# Shaping a minibinder against adenosylmethionine decarboxylase

Our target is adenosylmethionine decarboxylase from Pseudomonadota: MDGLHLTADLYDCQCPAAWLVDAQALAALCNQAVADAGLTRMHDSWVPFPGHNGQPGGVTGVVLLAESHVAIHTWPELGHVTLDVYVCNFSGDNSAKAQQVVDTLVGALQPRRCQHQRLQRGSLQTGQGTAAGLPR

We start from this 85-residue minibinder: SSEIDRMMRRMEELLKRGDIEGALEEFKRLKEMIERDTEVYAEMTRIVRDSGKYTNEELHRFYYESKDRGMSDEEILEELRRIAQ

Predicted structure:
């Protein structure tokens, strides 16, 4: 069974602020990216963060797909986003569709800098904490 | 599914209390659970592929409703093999 974990850490996103602070707007963006990739959403769930110093908080969400999922988290005060896409290729190869979801969201969010990772299943056995990257 | 929504609500409660680390840990646990659920669901699609009887929506509903009833993943897969004959 092939599992693939795609991550993207997006810094200083130049997108409209609604995509960082409005759970309904971010959900619509993610669900459209999933649909555009030819994937079917089974369930999604979204939690807005409480605000800080009168500023709106970020959004956390998950989208369940048939053999994959998307997880996203925003920090609007910094313009940062973390994106995780996991695919299970047990019944077929979904890697290209998962990568398309990542690429579509990165393109829409317009980060000034983006850091990507691609991890095969079972490659998460680092004994050391990562020194860089956003909290996940 | 009710468990995913419950965990998201617990994360929201932790955030309201200012417990950012606790909320991020709950989100990590949620992601790990969903990874496992995705793997079981992929096995379900393999079991039923030859029958042609079930949509993804029906299988997804079957899986999460069975989990809400307290069935283990192995019990769910075994039941699916039986009804897919």
């Amino acid at each position: 069974m092939d599992g693939l974990h795609l991550t993207a850490d997006l810094y200083d996103c130049q997108c409209p602020a609604a995509w960082l602070v409005d759970a309904q707007a971010l959900a619509a963006l993610c669900n459209q990216a999933v649909a555009d990739a030819g994937l079917t959403r089974m369930h999604d769930s979204w939690v807005p963060f409480p605000g800080h110093n009168g500023q709106p908080g970020g959004v956390t969400g998950v989208v369940l797909l048939a053999e994959s999922h998307v997880a996203i988290h925003t920090w609007p005060e910094l313009g940062h986003v973390t994106l995780d896409v996991y695919v299970c290729n047990f019944s077929g190869d979904n890697s290209a569709k998962a990568q398309q979801v990542v690429d579509t969201l990165v393109g829409a969010l317009q980060p000034r800098r983006c850091q990507h990772q691609r991890l095969q299943r079972g490659s998460l056995q680092t004994g050391q904490g990562t020194a860089a990257g956003l909290p996940r | 599914s009710s468990e995913i929504d419950r965990m998201m609500r617990r994360m929201e409660e932790l955030l309201k209390r200012g417990d950012i680390e606790g909320a991020l840990e709950e989100f990590k646990r949620l992601k790990e659970m969903i990874e496992r659920d995705t793997e079981v669901y992929a096995e379900m699609t393999r079991i039923v592929r030859d029958s042609g009887k079930y949509t993804n929506e029906e299988l997804h509903r079957f899986y999460y409703e069975s989990k809400d009833r307290g069935m283990s993943d192995e019990e769910i897969l075994e039941e699916l093999r039986r009804i897919a004959q």

The site is mostly a surface of target strands, where hydrophobic Val47, Val62 and Leu64 lie among polar residues such as His43, His69 and Tyr86. Three binder helices meet these strands and the adjoining loops. Every structure and binding effect here is computed, and none is measured. We compare each mutant with the incumbent, the best design so far.

## 1. p.Asp5Ala

We begin in the binder's first helix, where Asp5 hydrogen-bonds to target His43 and Ser45. Following p.Asp5Ala, the complex is predicted to be much less stable. No reliable pose emerges, so we can only infer that those bonds, which alanine's methyl group cannot make, help anchor the helix.

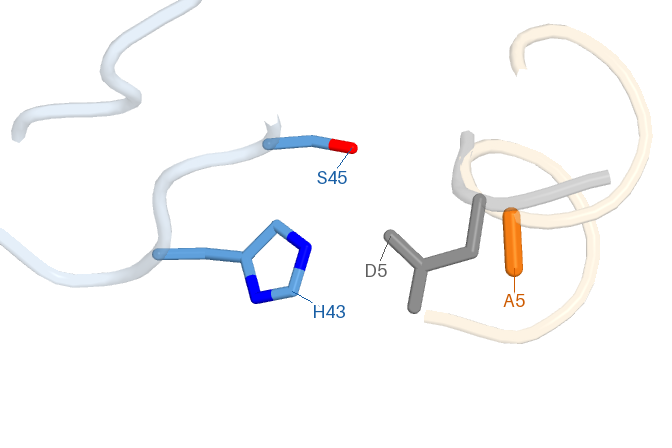
Here p.Asp5Ala is laid onto the earlier pose, with the old side chain gray, the new one orange, and target His43 and Ser45 blue. In every panel, a dashed line is a polar contact in that particular model; the text goes by what most predictions agree on, which may be fewer bonds.

## 2. p.Glu39Gln

In the binder's second helix, Glu39 touches target Met1 and hydrogen-bonds to target Tyr86. With p.Glu39Gln in place, predicted binding falls. Again, the binder's placement is uncertain. Glutamine is about the same size and can still hydrogen-bond, which suggests that the negative charge matters.

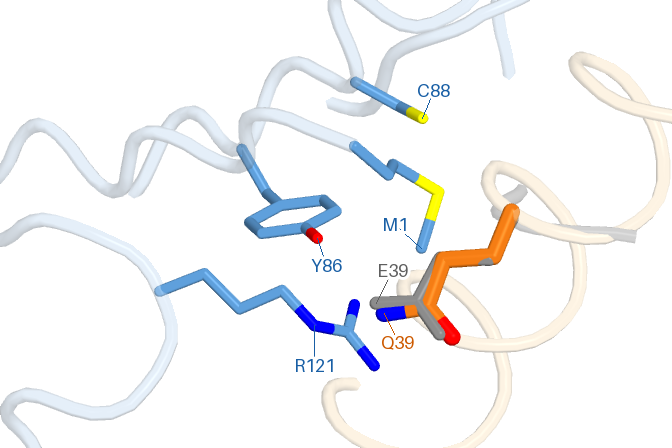
We see p.Glu39Gln laid onto the earlier pose, beside target Met1, Tyr86, Cys88 and Arg121.

## 3. p.Tyr41Ile

Further along that helix, Tyr41 rests against target loop residues Ala66 and Glu67. When p.Tyr41Ile enters the incumbent, modelled binding improves greatly, and we keep the change.

Isoleucine only grazes target Ala66. Elsewhere, binder Phe27 gains target Ile72 and His73, while binder Met11 trades target Val47 for Phe49. Removing the bulky ring may let the binder settle better onto the strands.

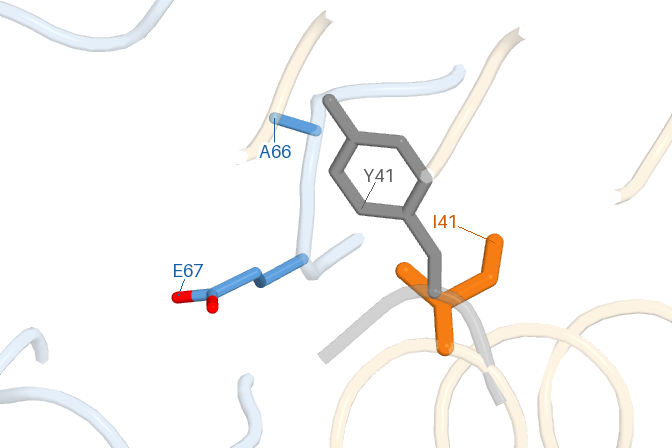
This view shows p.Tyr41Ile with target Ala66 and Glu67.

## 4. p.Leu30Glu and p.Glu39Ile

Both positions lie in the second helix, Leu30 against target Val62 and Glu39 against target Met1 and Tyr86. Here's the takeaway for this pair: predicted binding deteriorates sharply.

Glu30 scarcely reaches target Val62, and Ile39 meets target Tyr86 and Cys88 without the hydrogen bond. Putting a charge beside a hydrophobic patch could hurt, as could removing one at position 39, but we cannot separate the two.

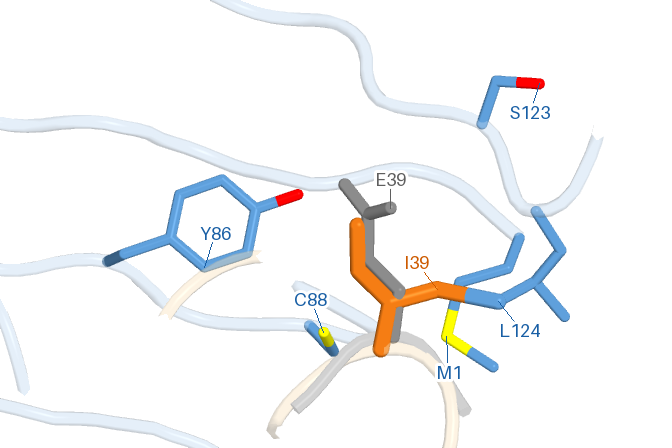
The change p.Glu39Ile appears with target residues including Met1, Tyr86 and Cys88.

## 5. p.Glu43Leu and p.Arg46Phe

Late in the second helix, Glu43 has no lasting target contact, while Arg46 leans on target Phe90. Following these changes, the modelled complex is far less stable.

Neither new side chain engages the target steadily. The pose shifts, and binder Glu57 loses target Thr40 and Met42. Perhaps these positions are too exposed to reward hydrophobic groups, though either change could be responsible.

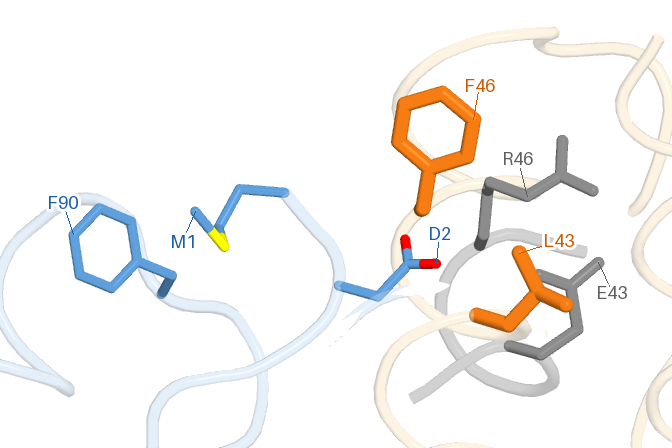
Here are p.Arg46Phe and p.Glu43Leu with target Met1, Asp2 and Phe90.

## 6. p.Phe27His and p.Ile34Leu

On the same helix, Phe27 covers target Thr60, Ala71, Ile72 and His73, and Ile34 meets target Val62, Leu64 and His69. With both changes in place, computed binding falls steeply.

Leu34 keeps the same partners, whereas His27 makes only glancing contact. The smaller, more polar ring is therefore our likelier suspect, although leucine is not cleared.

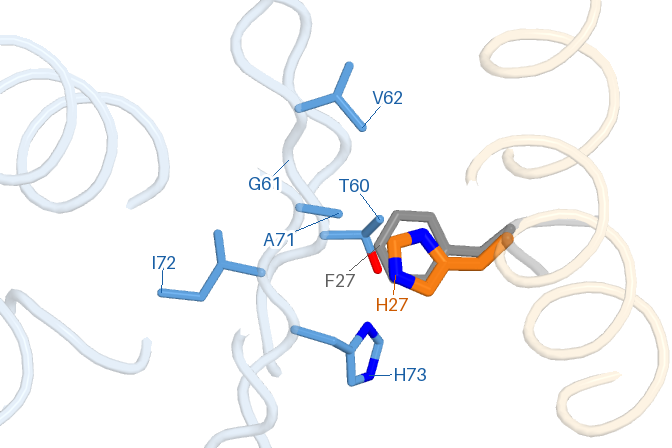
We see p.Phe27His among target residues including Thr60, Ala71, Ile72 and His73.

## 7. p.Glu12Asn

Back in the first helix, Glu12 lies against target Val47. When p.Glu12Asn is introduced, predicted binding declines sharply. Asn12 still touches that valine, and the contacts offer no clear explanation. Asparagine's poor fit in helices, or the lost charge, might contribute.

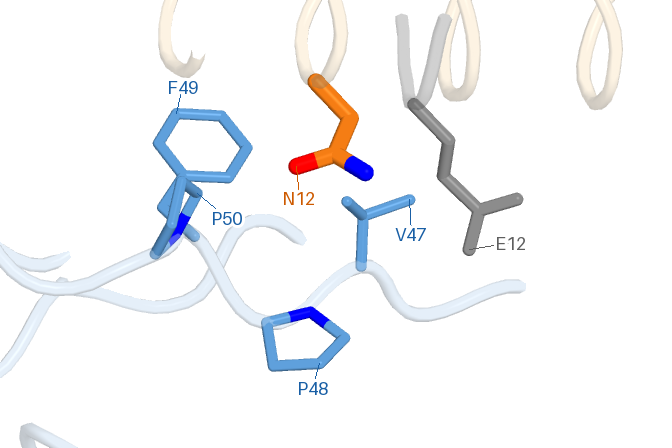
This view shows p.Glu12Asn with target Val47, Pro48, Phe49 and Pro50.

## 8. p.Glu35Met

Midway along the second helix, Glu35 touches target Tyr86 and forms a salt bridge with target Arg121. The takeaway for p.Glu35Met: predicted binding improves greatly, giving us a new incumbent.

Met35 nestles against target His5, Tyr86 and Arg121, and binder Thr38 gains a hydrogen bond to target His69. A flexible, nonpolar chain probably suits these rings and the arginine's hydrocarbon stem well enough to outweigh the lost bridge.

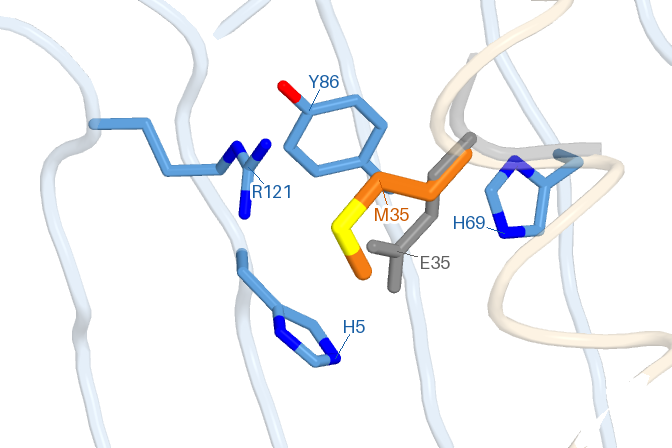
The change p.Glu35Met appears with target His5, His69, Tyr86 and Arg121.

## 9. p.Glu12Gln and p.Glu39Met

Binder Glu12 touches target Val47. Binder Glu39 now contacts target Cys88, hydrogen-bonds to target Tyr86 and pairs with the charge of target Arg121. Following these changes, the complex is expected to be much less stable.

Gln12 keeps its contact, but Met39 merely rests on the tyrosine. Losing the carboxylate fits our other results at position 39, although position 12 has also been sensitive and may share the blame.

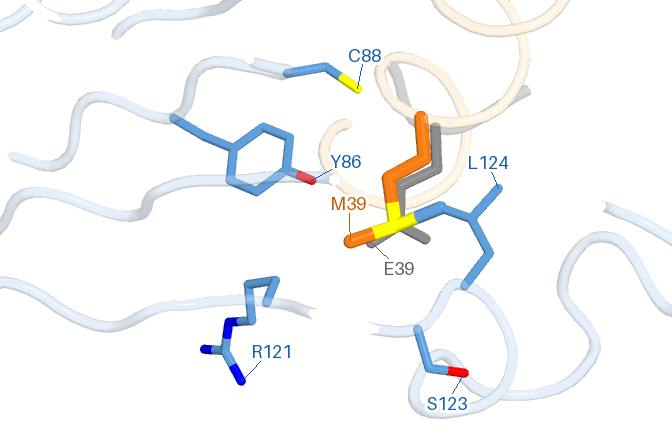
Here is p.Glu39Met with target residues including Tyr86, Cys88 and Arg121.

## 10. p.Leu15Ala and p.Phe27Trp

Leu15, in the first helix, meets target Phe49 and Pro50, while binder Phe27 sits on target Thr60, Ala71, Ile72 and His73. With this pair in place, modelled binding rises, and we carry both forward.

Ala15 retains its loop partners, and Trp27 adds target Val62 to the old ring's contacts. The broader ring plausibly covers the strands better, but neither change is tested alone.

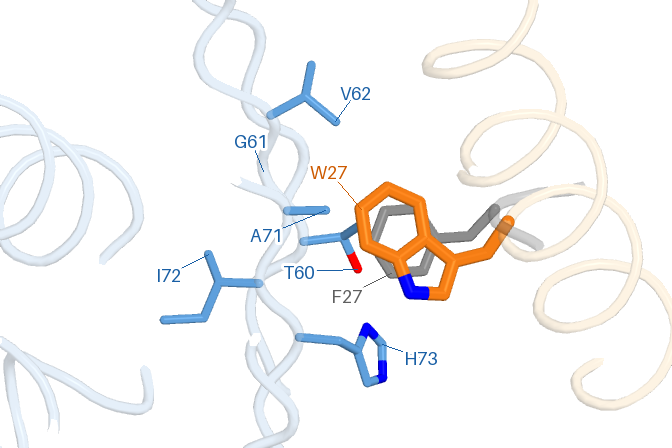
We see p.Phe27Trp among target residues including Thr60, Val62, Ala71 and His73.

## 11. p.Lys31Pro

One turn past the tryptophan, binder Lys31 touches target Ala71 and forms a salt bridge with target Asp84, close to the like charge of target Arg136. When p.Lys31Pro enters the incumbent, computed binding declines steeply.

Pro31 keeps only the alanine contact, and binder Met35 and Thr38 lose interactions with target His69. Besides removing the bridge, proline lacks a backbone amide hydrogen and probably distorts the helix.

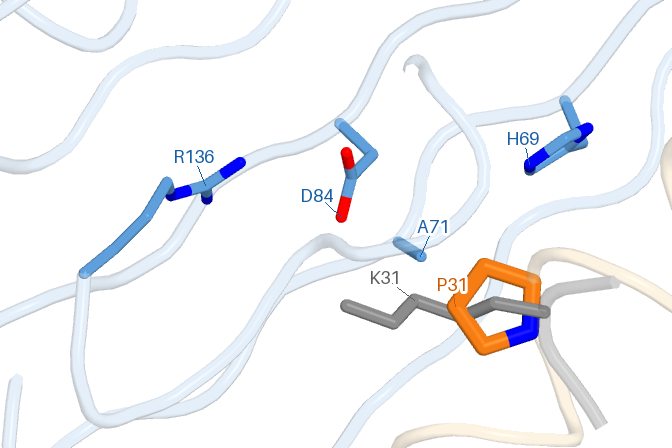
This view shows p.Lys31Pro with target His69, Ala71, Asp84 and Arg136.

## 12. p.Tyr64Phe

In the binder's third helix, Tyr64 lies against target Leu64. Here's the takeaway for p.Tyr64Phe: predicted binding holds about steady, so the incumbent stays. Phenylalanine meets the same leucine, suggesting that the hydroxyl adds little.

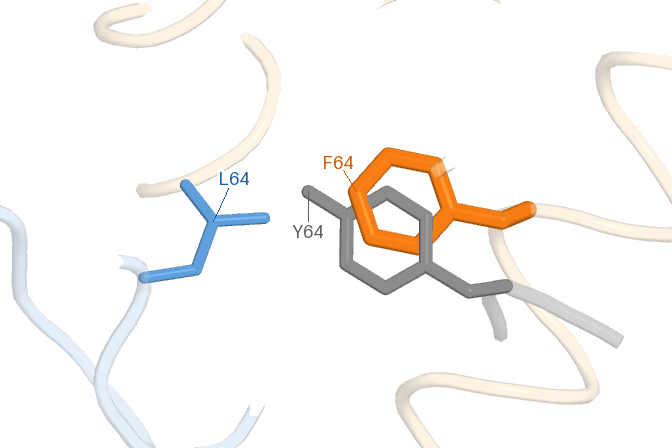
The change p.Tyr64Phe appears beside target Leu64.

## 13. p.Ile41Lys and p.Asn56His

Binder Ile41 brushes target Ala66, and Asn56, in the third helix, hydrogen-bonds to target Glu67. Following both changes, the modelled complex is about equally stable, and we keep neither.

Lys41 hydrogen-bonds to the backbone of target Leu65, while binder His60 loses its bond there. His56 leaves target Glu67 for Ala66. These gains and losses may simply cancel.

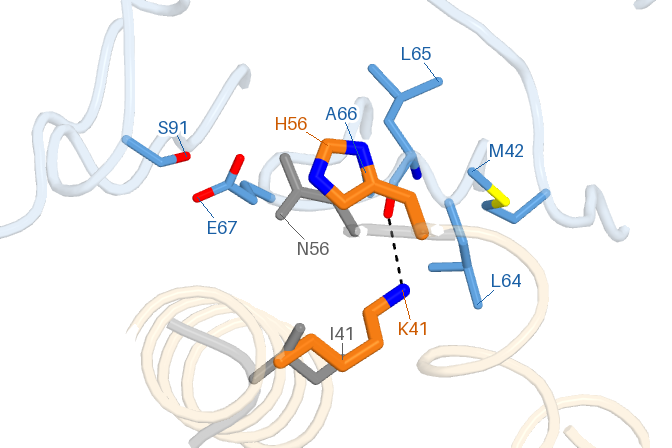
Here are p.Asn56His and p.Ile41Lys with target residues including Leu65, Ala66 and Glu67.

## 14. p.Lys31Met

We return to binder Lys31, which touches target Ala71 and pairs with target Asp84. With p.Lys31Met in place, predicted binding falls.

Met31 keeps the alanine contact without the bridge, and binder Trp27 loses target Val62, Ile72 and His73. Methionine is comfortable in helices, so the charge pair itself seems useful, and proline's larger penalty may reflect added backbone strain.

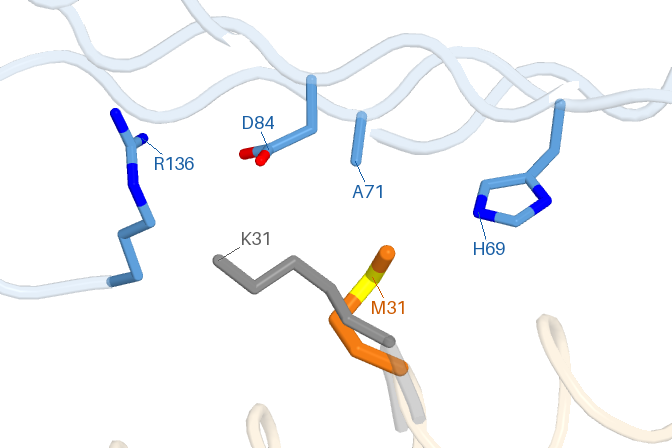
We see p.Lys31Met with target His69, Ala71, Asp84 and Arg136.

## 15. p.Met8Tyr and p.Met35Tyr

In the first helix, Met8 lies across target Ser45, Trp46, Val47 and Thr60. Binder Met35 meets target His5, His69, Tyr86 and Arg121. When both tyrosines are introduced, modelled binding declines sharply.

Tyr8 hydrogen-bonds to the backbone of target Ser45, and Tyr35 to target His5. However, they lose target Thr60 and Arg121 respectively, and binder Ser1 and Asp5 lose their bonds to target His43. One or both rigid rings may fit poorly where methionine can bend.

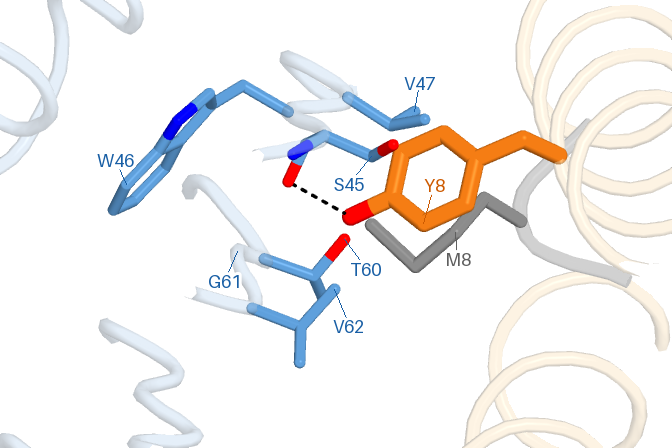
This view shows p.Met8Tyr with target residues including Ser45, Trp46, Val47 and Thr60.

## 16. p.Thr38Ile

Thr38, in the second helix, hydrogen-bonds to target His69 and touches target Tyr86. The takeaway for p.Thr38Ile: computed binding holds roughly steady, and threonine stays. Ile38 contacts target Glu67, Ser68, His69, Tyr86 and Cys88, so wider packing may offset the lost hydrogen bond.

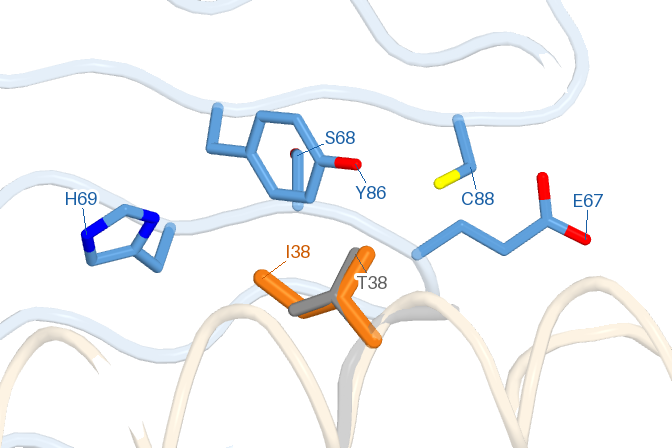
The change p.Thr38Ile appears with target Glu67, Ser68, His69, Tyr86 and Cys88.

## What this target wants

Our best design carries p.Leu15Ala, p.Phe27Trp, p.Glu35Met and p.Tyr41Ile. It is predicted to bind far better than the start, with a confidently modelled interface.

Here is its sequence: SSEIDRMMRRMEELAKRGDIEGALEEWKRLKEMIMRDTEVIAEMTRIVRDSGKYTNEELHRFYYESKDRGMSDEEILEELRRIAQ

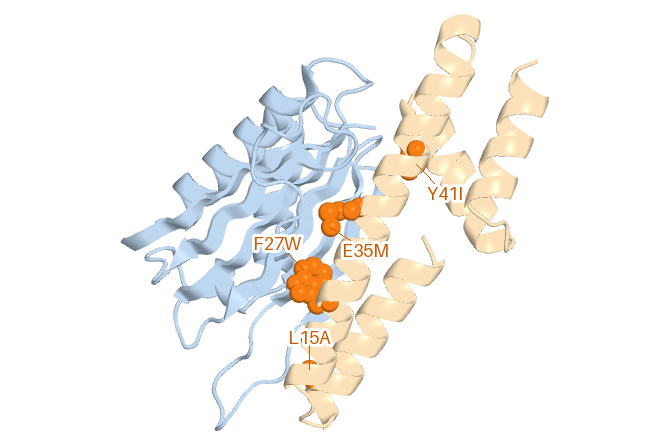
The whole complex shows the target in pale blue and the binder in pale orange, with side chains that differ from the start as orange spheres.

The predictions favor nonpolar packing across the target's strands. On the binder, that means a large aromatic at 27 facing target Thr60, Val62 and His73, flexible methionine at 35 and probably at 8, and likely aliphatic side chains at 30 and 34. At binder position 41, isoleucine is preferred to tyrosine.

They also favor specific polar partners: binder Asp5 for target His43 and Ser45, binder Lys31 for target Asp84, and binder Glu39 for target Tyr86 and Arg121. Binder Glu12 is worth keeping, for less clear reasons, while positions 15, 38, 56 and 64 appear more forgiving.

Finally, the predictions argue against neutralizing those charged residues or putting proline within the second helix. More tentatively, since these changes come in pairs, they disfavor histidine at binder position 27, a charge at 30, tyrosines at 8 and 35, and hydrophobic replacements at 43 and 46.